# Nanobody mutations at the interface with a Bacillus primase/NTPase domain protein

The target was a DNA primase/nucleoside triphosphatase C-terminal domain-containing protein from Bacillus.

Target sequence: MNNEVVRSKLTEIKKLKKIIAEYENKSRKRNTQDIRSVQVFINSNYEKSFYNDTEKFVDLYNEYKEWCKENEDMYRFSVISFEYYLHDLGFDIRKVSRSSNKFVFGIRKKGDSIAPKTNL

Starting nanobody, numbered sequentially rather than by an antibody scheme: QVQLQESGGGSVQPGGSLTLSCAASGYTDNIISMGWFRQAPGKENEGVAAIESDDGITTYADSVKGRFTISRDNAKDTVYLRMNSLKPEDTAIYYCASWVYDGDRDRIIPYWGQGTQVTVSS

Folding the sequences together gives this model.
Amino acid sequence: MNNEVVRSKLTEIKKLKKIIAEYENKSRKRNTQDIRSVQVFINSNYEKSFYNDTEKFVDLYNEYKEWCKENEDMYRFSVISFEYYLHDLGFDIRKVSRSSNKFVFGIRKKGDSIAPKTNL
Amino acid sequence: QVQLQESGGGSVQPGGSLTLSCAASGYTDNIISMGWFRQAPGKENEGVAAIESDDGITTYADSVKGRFTISRDNAKDTVYLRMNSLKPEDTAIYYCASWVYDGDRDRIIPYWGQGTQVTVSS
């Protein structure tokens, strides 16, 4: 077996070991993720507001999922658990009679001004 | 699609009463609730009271509970805010608001009136 073949195989083994180590670290990180992710997401980005301030539930969940991609130390809950934890945080979630989608009531994005908007 | 016209603002002494009214016109079938916001100088807008179109359930801010009453006429196109035991802290511009379901966007969108001034001072 010549030295070039041996060197090439050792290089490939070294690359594979790095990939395996990164995969194991990523898996271990997920096992130690913070399970308070819904509370942290809401408290970081939103606040309780007047009951009739609303967010569309599916849009809020999609924002939460994107936030979890950027916050890898946070455990990403399913949509069913996300809804449960929103209710546990004190938000009402229901359909309005004219929509097939649910709305989260009493919630407002931090930094948004509650100012009169021009009627269009 | 929805136009709101407020009336009934004015000046009163502390302990006095006023009633605000708001008439909705235009495409009112999709209004899910109507209510009132207020803005005092140098402060953020705050919700005051709202009434749901379908079941008449009312919501009040803690600062006005027991003093203010929201109601609607039988046609559901006009809401009223009866304000009793007024305090200097109630001085603000009061805006009528409607929350309208927009079927094209599948969203609840607020519409606001021009506002009416309420001043409570001796």

All structures and binding outcomes below were predicted by computation, not measured.

## Step 1: R107→H and P110→R

In the binder's CDR3, R107 only grazed target F103, and P110 made no stable contact. Following R107→H and P110→R, predicted binding was enhanced, and this variant became the baseline.

H107 packed against target F103, while R110 formed a salt bridge with target D53 despite lying near the positively charged target R108. The binder shifted: I32 met target N52, framework N45 hydrogen-bonded to target R108 and the D112 backbone, and D29 and N30 released target R98. The new charge pair plausibly helped, although this step did not separate the mutations.

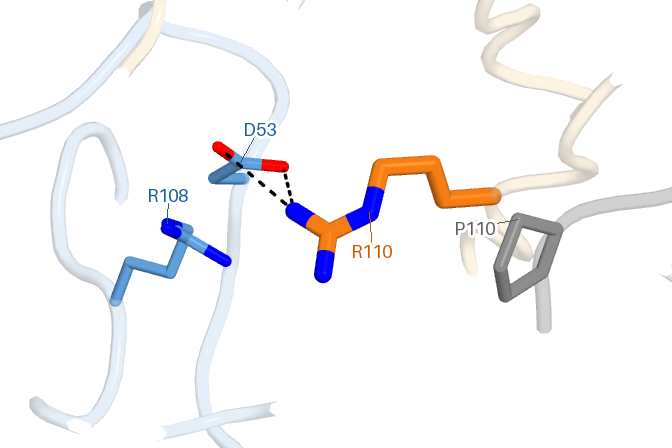
P110→R beside target D53 and R108, with the old side chain in gray, the new one in orange and target residues in blue. The close-ups each come from a single predicted structure, whose polar contacts are dashed; the text follows the consensus of the predictions, so the two can differ.

## Step 2: G103→E and I108→Y

Both sites lay in CDR3, where G103 had no lasting contact and I108 rested on F105 in a target strand. The double variant looked like a far worse binder than the baseline in the prediction and was discarded.

No reliable pose emerged. Tyrosine may have been too bulky for the isoleucine's site, or replacing glycine may have restricted the loop.

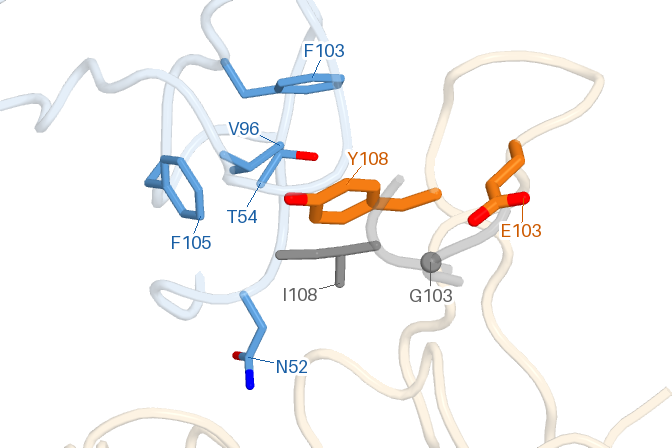
I108→Y and G103→E, with target N52, T54, V96, F103 and F105.

## Step 3: S53→T

S53 in CDR2 did not engage the target consistently. S53→T gave a predicted affinity loss and was not kept.

T53 made no stable contact either, yet the pose moved. Binder I32 left target N52, and N45 lost its bonds to target R108 and D112, while some starting contacts returned, including binder E52 with target R94. Contacts at the mutated site did not explain the loss.

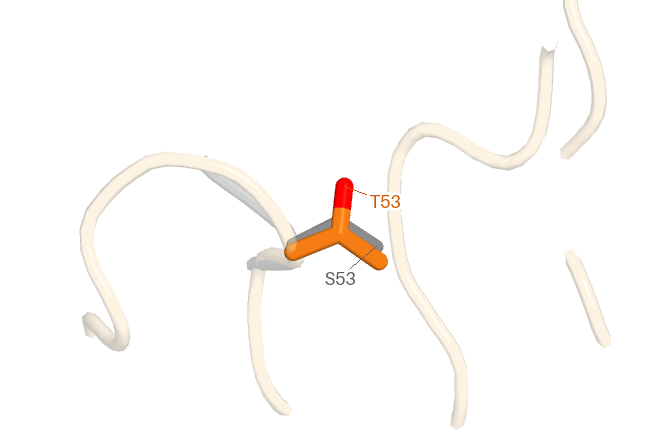
S53→T, with the old binder laid onto the new pose and no target residue close enough to draw.

## Step 4: I32→V and R110→S

I32 in CDR1 packed against target N52, and R110 in CDR3 paired with target D53. Following I32→V and R110→S, predicted binding was sharply reduced, so the baseline stood.

The complex could not be modelled with confidence. Serine cannot form a salt bridge and valine has less reach than isoleucine, so either could have contributed.

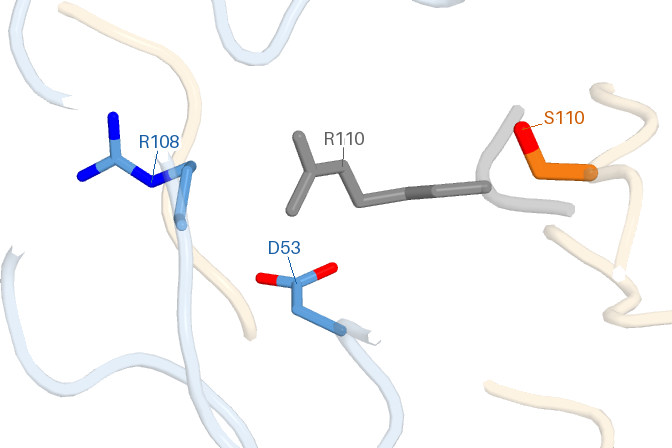
R110→S, with target D53 and R108.

## Step 5: I32→L, H107→G and Y111→H

Binder I32 lay against target N52 and H107 against target F103, while Y111 in CDR3 had no steady partner. The triple variant looked like a better binder in the model and became the baseline.

L32 preserved the packing on target N52, G107 scarcely reached target F103, and H111 brushed target K117. Elsewhere, binder Y95 packed on target P116, D106 hydrogen-bonded to target N101, and R110 gained a salt bridge with target D112. Glycine may have let CDR3 settle more favorably, but no single mutation could be credited.

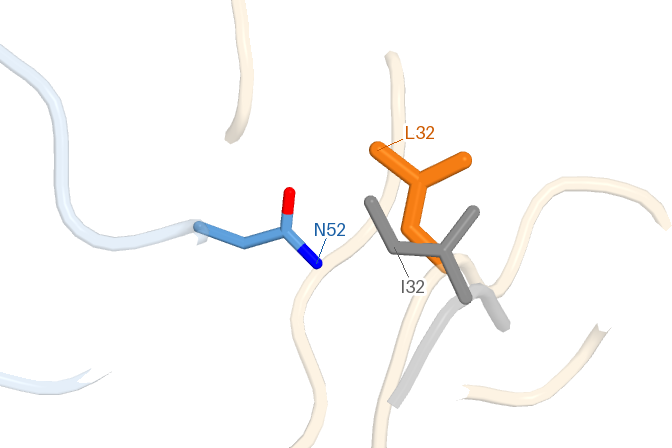
I32→L beside target N52.

## Step 6: W99→S and Y101→A

In CDR3, W99 covered target loop residues F50, N52 and D53 and hydrogen-bonded to D53, while Y101 packed on target V96. W99→S with Y101→A gave a large predicted affinity loss, and both were dropped.

No dependable pose was found. Removing both aromatic side chains probably stripped away much of the buried surface, although their individual shares were unresolved.

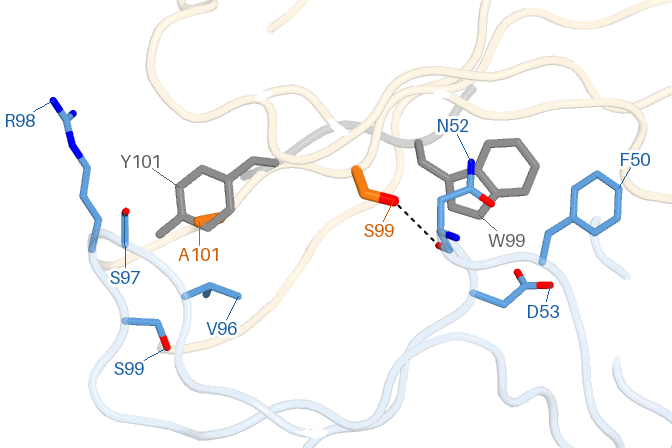
W99→S and Y101→A, with target F50, N52, D53 and V96 through S99.

## Step 7: S33→G

S33 in CDR1 hydrogen-bonded to target N52. Following S33→G, modelled binding was reduced, and serine was retained.

G33 made only marginal contact with target N52. Binder L32 exchanged its packing on that residue for a backbone hydrogen bond, and F37 and N45 lost their hold on target R108. A regained bond from binder N30 to target R98 did not compensate, suggesting that the serine hydroxyl helped position the binder.

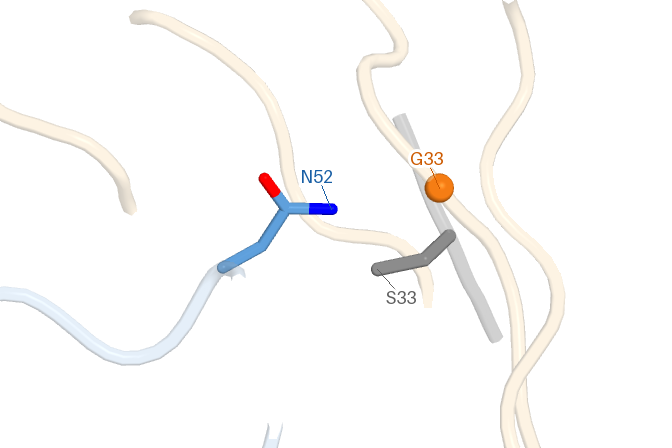
S33→G beside target N52.

## Step 8: L32→I, G107→H and I108→Y

Binder L32 packed on target N52, G107 grazed target F103, and I108 contacted target N52 and F105. This variant looked like a much poorer binder in the prediction and was set aside.

Its placement on the target was uncertain. I32 and H107 had both been tolerated in an earlier baseline, whereas Y108 had also featured in step 2. Crowding by tyrosine was therefore the likeliest cause, though it was never tested alone.

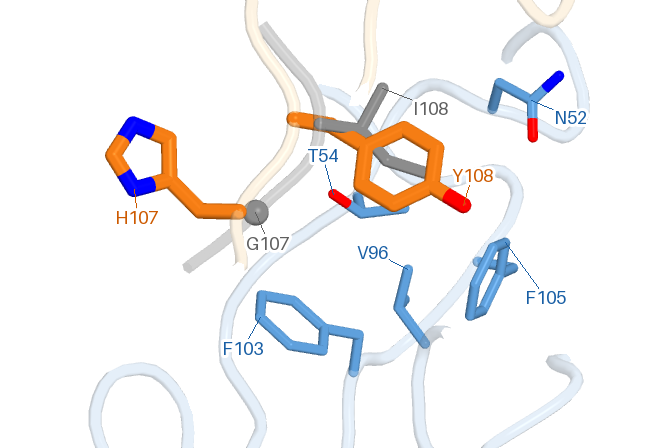
I108→Y and G107→H laid onto the earlier design's pose, with target N52, T54, V96, F103 and F105.

## Step 9: A50→V

A50 in the binder's CDR2 sat against target F50. A50→V produced a predicted affinity loss and was not carried forward.

The larger valine made less contact with the ring, and the pose shifted. Binder Y101 reached target S99 and I108 reached target T54, but framework F37 and N45 disengaged from target R108. Alanine apparently fitted the baseline arrangement better than a branched side chain.

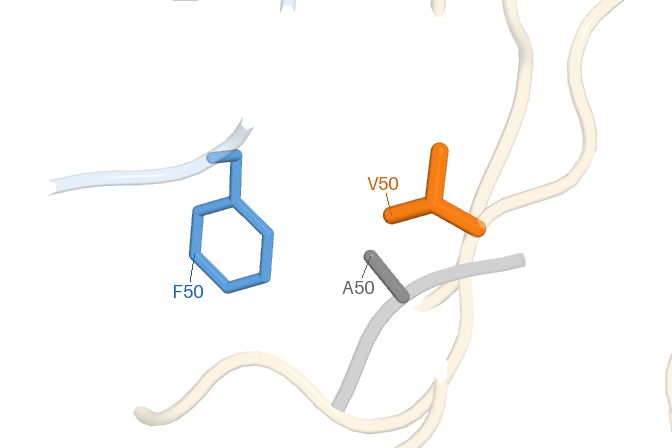
A50→V beside target F50.

## Step 10: S33→V, D106→R and I108→T

Binder S33 hydrogen-bonded to target N52, D106 in CDR3 bonded to target S99 and N101, and I108 packed on target N52 and F105. Following the three mutations, predicted binding was greatly reduced, and none was kept.

The model gave no trustworthy pose. The variant lost a hydroxyl, reversed a charge and shrank a hydrophobic side chain, any of which might have been responsible.

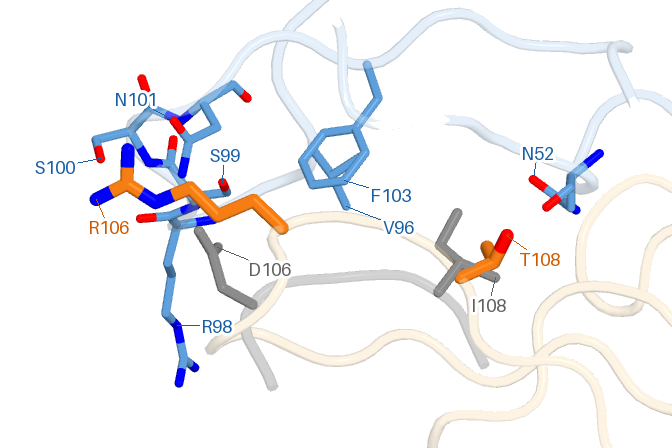
D106→R and I108→T laid onto the earlier design's pose, with target residues including N52, S99, N101 and F103.

## Step 11: R110→P

Binder R110 formed salt bridges with target D53 and D112, close to target R108. The R110→P variant looked like a far worse binder in the model, so arginine stayed.

Proline found no stable partner and the binder moved, separating L32 from target N52, and F37 and N45 from target R108. This single reversion showed the importance of position 110 in the model. Attraction to the aspartates probably outweighed repulsion from target R108, although proline's rigidity may also have mattered.

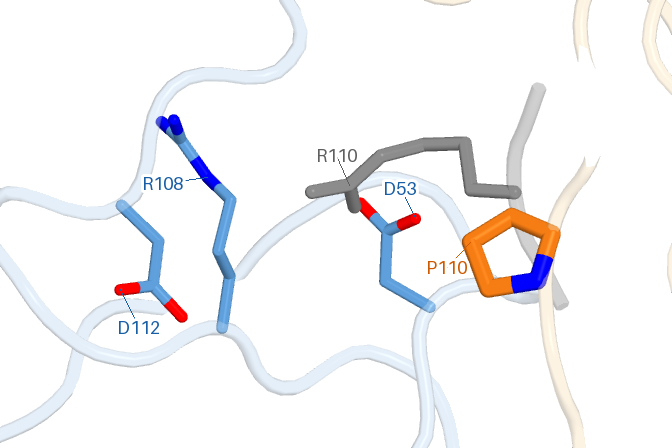
R110→P, with target D53, R108 and D112.

## Step 12: Y101→W, G107→T and R110→K

Within CDR3, Y101 packed on target V96, G107 lightly touched target F103, and R110 paired with target D53 and D112. The combination gave approximate parity in predicted affinity, and the baseline was unchanged.

W101 spread across target V96, R98, S99 and F103, while T107 skimmed target T54, K56 and F103. K110 kept the salt bridge to target D53 but not D112, and binder I108 lost target F105. Broader aromatic packing may have offset these losses.

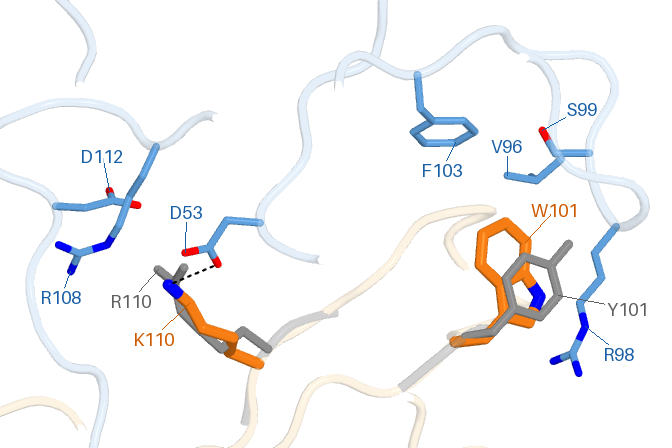
Y101→W and R110→K, with target D53, V96, R98, S99, F103, R108 and D112.

## Step 13: I108→L and H111→N

In CDR3, I108 packed against target N52 and F105, and H111 just reached target K117. Following I108→L and H111→N, predicted binding was reduced, and both were discarded.

L108 lay on target T54 instead, and N111 had no lasting contact. In the shifted pose, binder D29 and N30 returned to target R98, while F37 and N45 left target R108. Isoleucine's shape may have mattered beyond its hydrophobicity, though an effect of N111 could not be excluded.

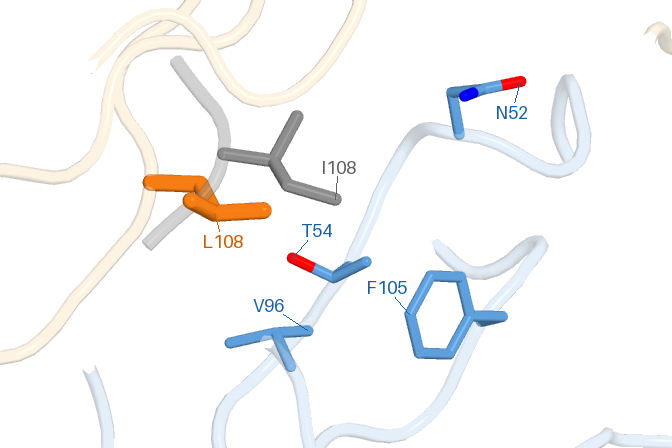
I108→L, with target N52, T54, V96 and F105.

## Step 14: L32→D and T59→K

L32 in CDR1 packed on target N52, and T59 in CDR2 on target F50. The double variant looked like a much weaker binder in the prediction and was not adopted.

It could not be placed confidently. Aspartate put a charge at a packing site, and lysine added positive charge against an already basic target. Either might have been unfavorable.

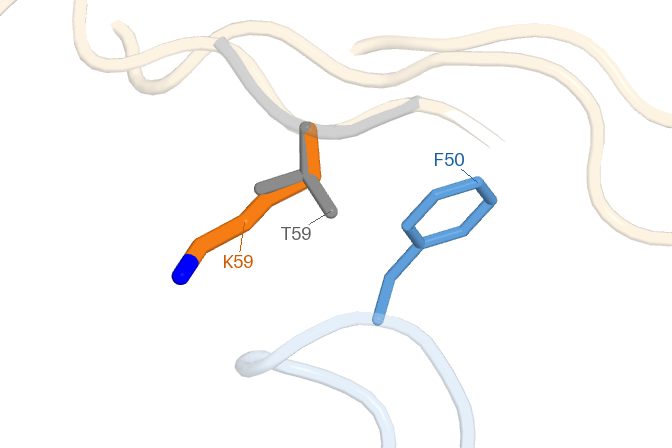
T59→K laid onto the earlier design's pose, with target F50.

## Step 15: T59→E

Binder T59 contacted the target through packing on F50. T59→E gave a predicted affinity gain and became the baseline.

E59 maintained that packing and added a hydrogen bond to the backbone of target Y51. Glutamate's methylene groups probably lay against the ring while its carboxylate accepted a bond from a backbone amide, which lysine could not have done.

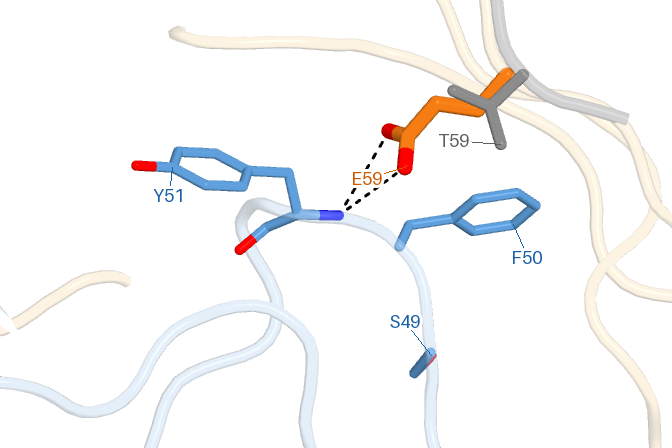
T59→E, with target S49, F50 and Y51.

## Step 16: N30→D, A50→V and D106→N

N30 in CDR1 grazed target R98, binder A50 packed on target F50, and binder D106 hydrogen-bonded to target S99 and N101. Following these mutations, modelled binding was strongly reduced, and the baseline was retained.

D30 formed no stable contact, V50 still packed on target F50, and N106 rested on target S99 without the former hydrogen bonds. Losing the carboxylate probably hurt, but A50→V had already been unfavorable alone.

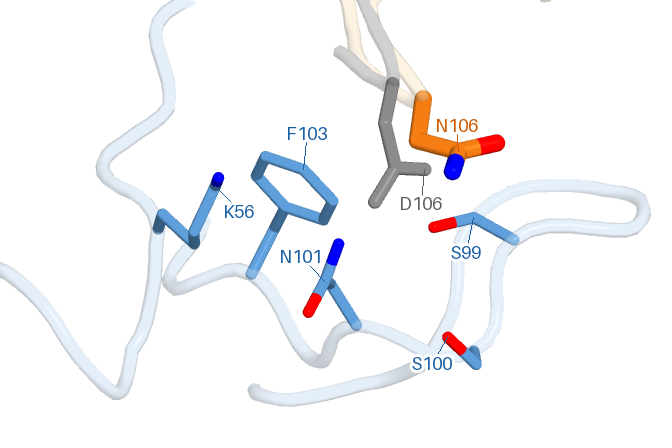
D106→N, with target K56, S99, S100, N101 and F103.

## Final design and target preferences

The best design came from step 15 and differed from the start by I32→L, T59→E, R107→G, P110→R and Y111→H. It was predicted to bind far better than the starting nanobody, with moderate confidence in the interface.

Final sequence: QVQLQESGGGSVQPGGSLTLSCAASGYTDNILSMGWFRQAPGKENEGVAAIESDDGITEYADSVKGRFTISRDNAKDTVYLRMNSLKPEDTAIYYCASWVYDGDRDGIIRHWGQGTQVTVSS

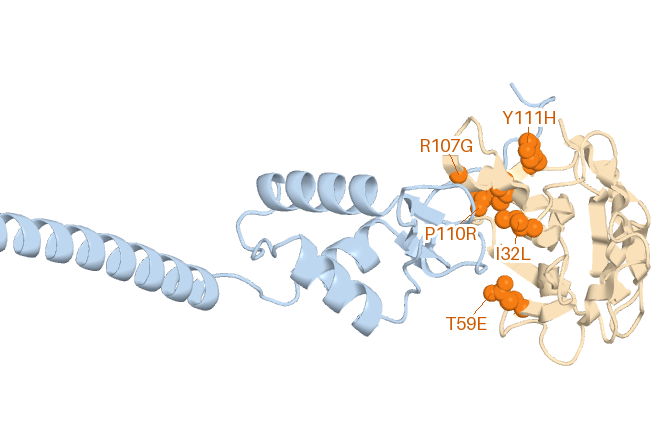
The final complex, with the target in pale blue, the binder in pale orange and side chains that differ from the start as orange spheres.

The predictions favored close engagement of the target's F50–D53 loop. On the binder, this meant a small alanine at 50, a hydroxyl at 33, glutamate at 59 and a long positive side chain at 110, with arginine reaching target D112 as well as D53. Single mutations supported each of these choices.

Combined mutations gave less direct support for aromatics at binder positions 99 and 101, leucine or isoleucine at 32, aspartate at 106 facing target S99 and N101, and isoleucine at 108 against target F105. Position 107 accepted varied side chains. The unmutated framework also carried the interface, with F37 and N45 on target R108, and Y95 and W112 along target I114–P116.

The predictions disfavored removing the charge at binder position 110 or the hydroxyl at 33, and introducing valine at 50 or threonine at 53. Every variant that replaced I108 or D106 also fared worse, although always alongside other mutations. Poses that gave up target R108 were consistently less favorable, even when they recovered contacts with target R98.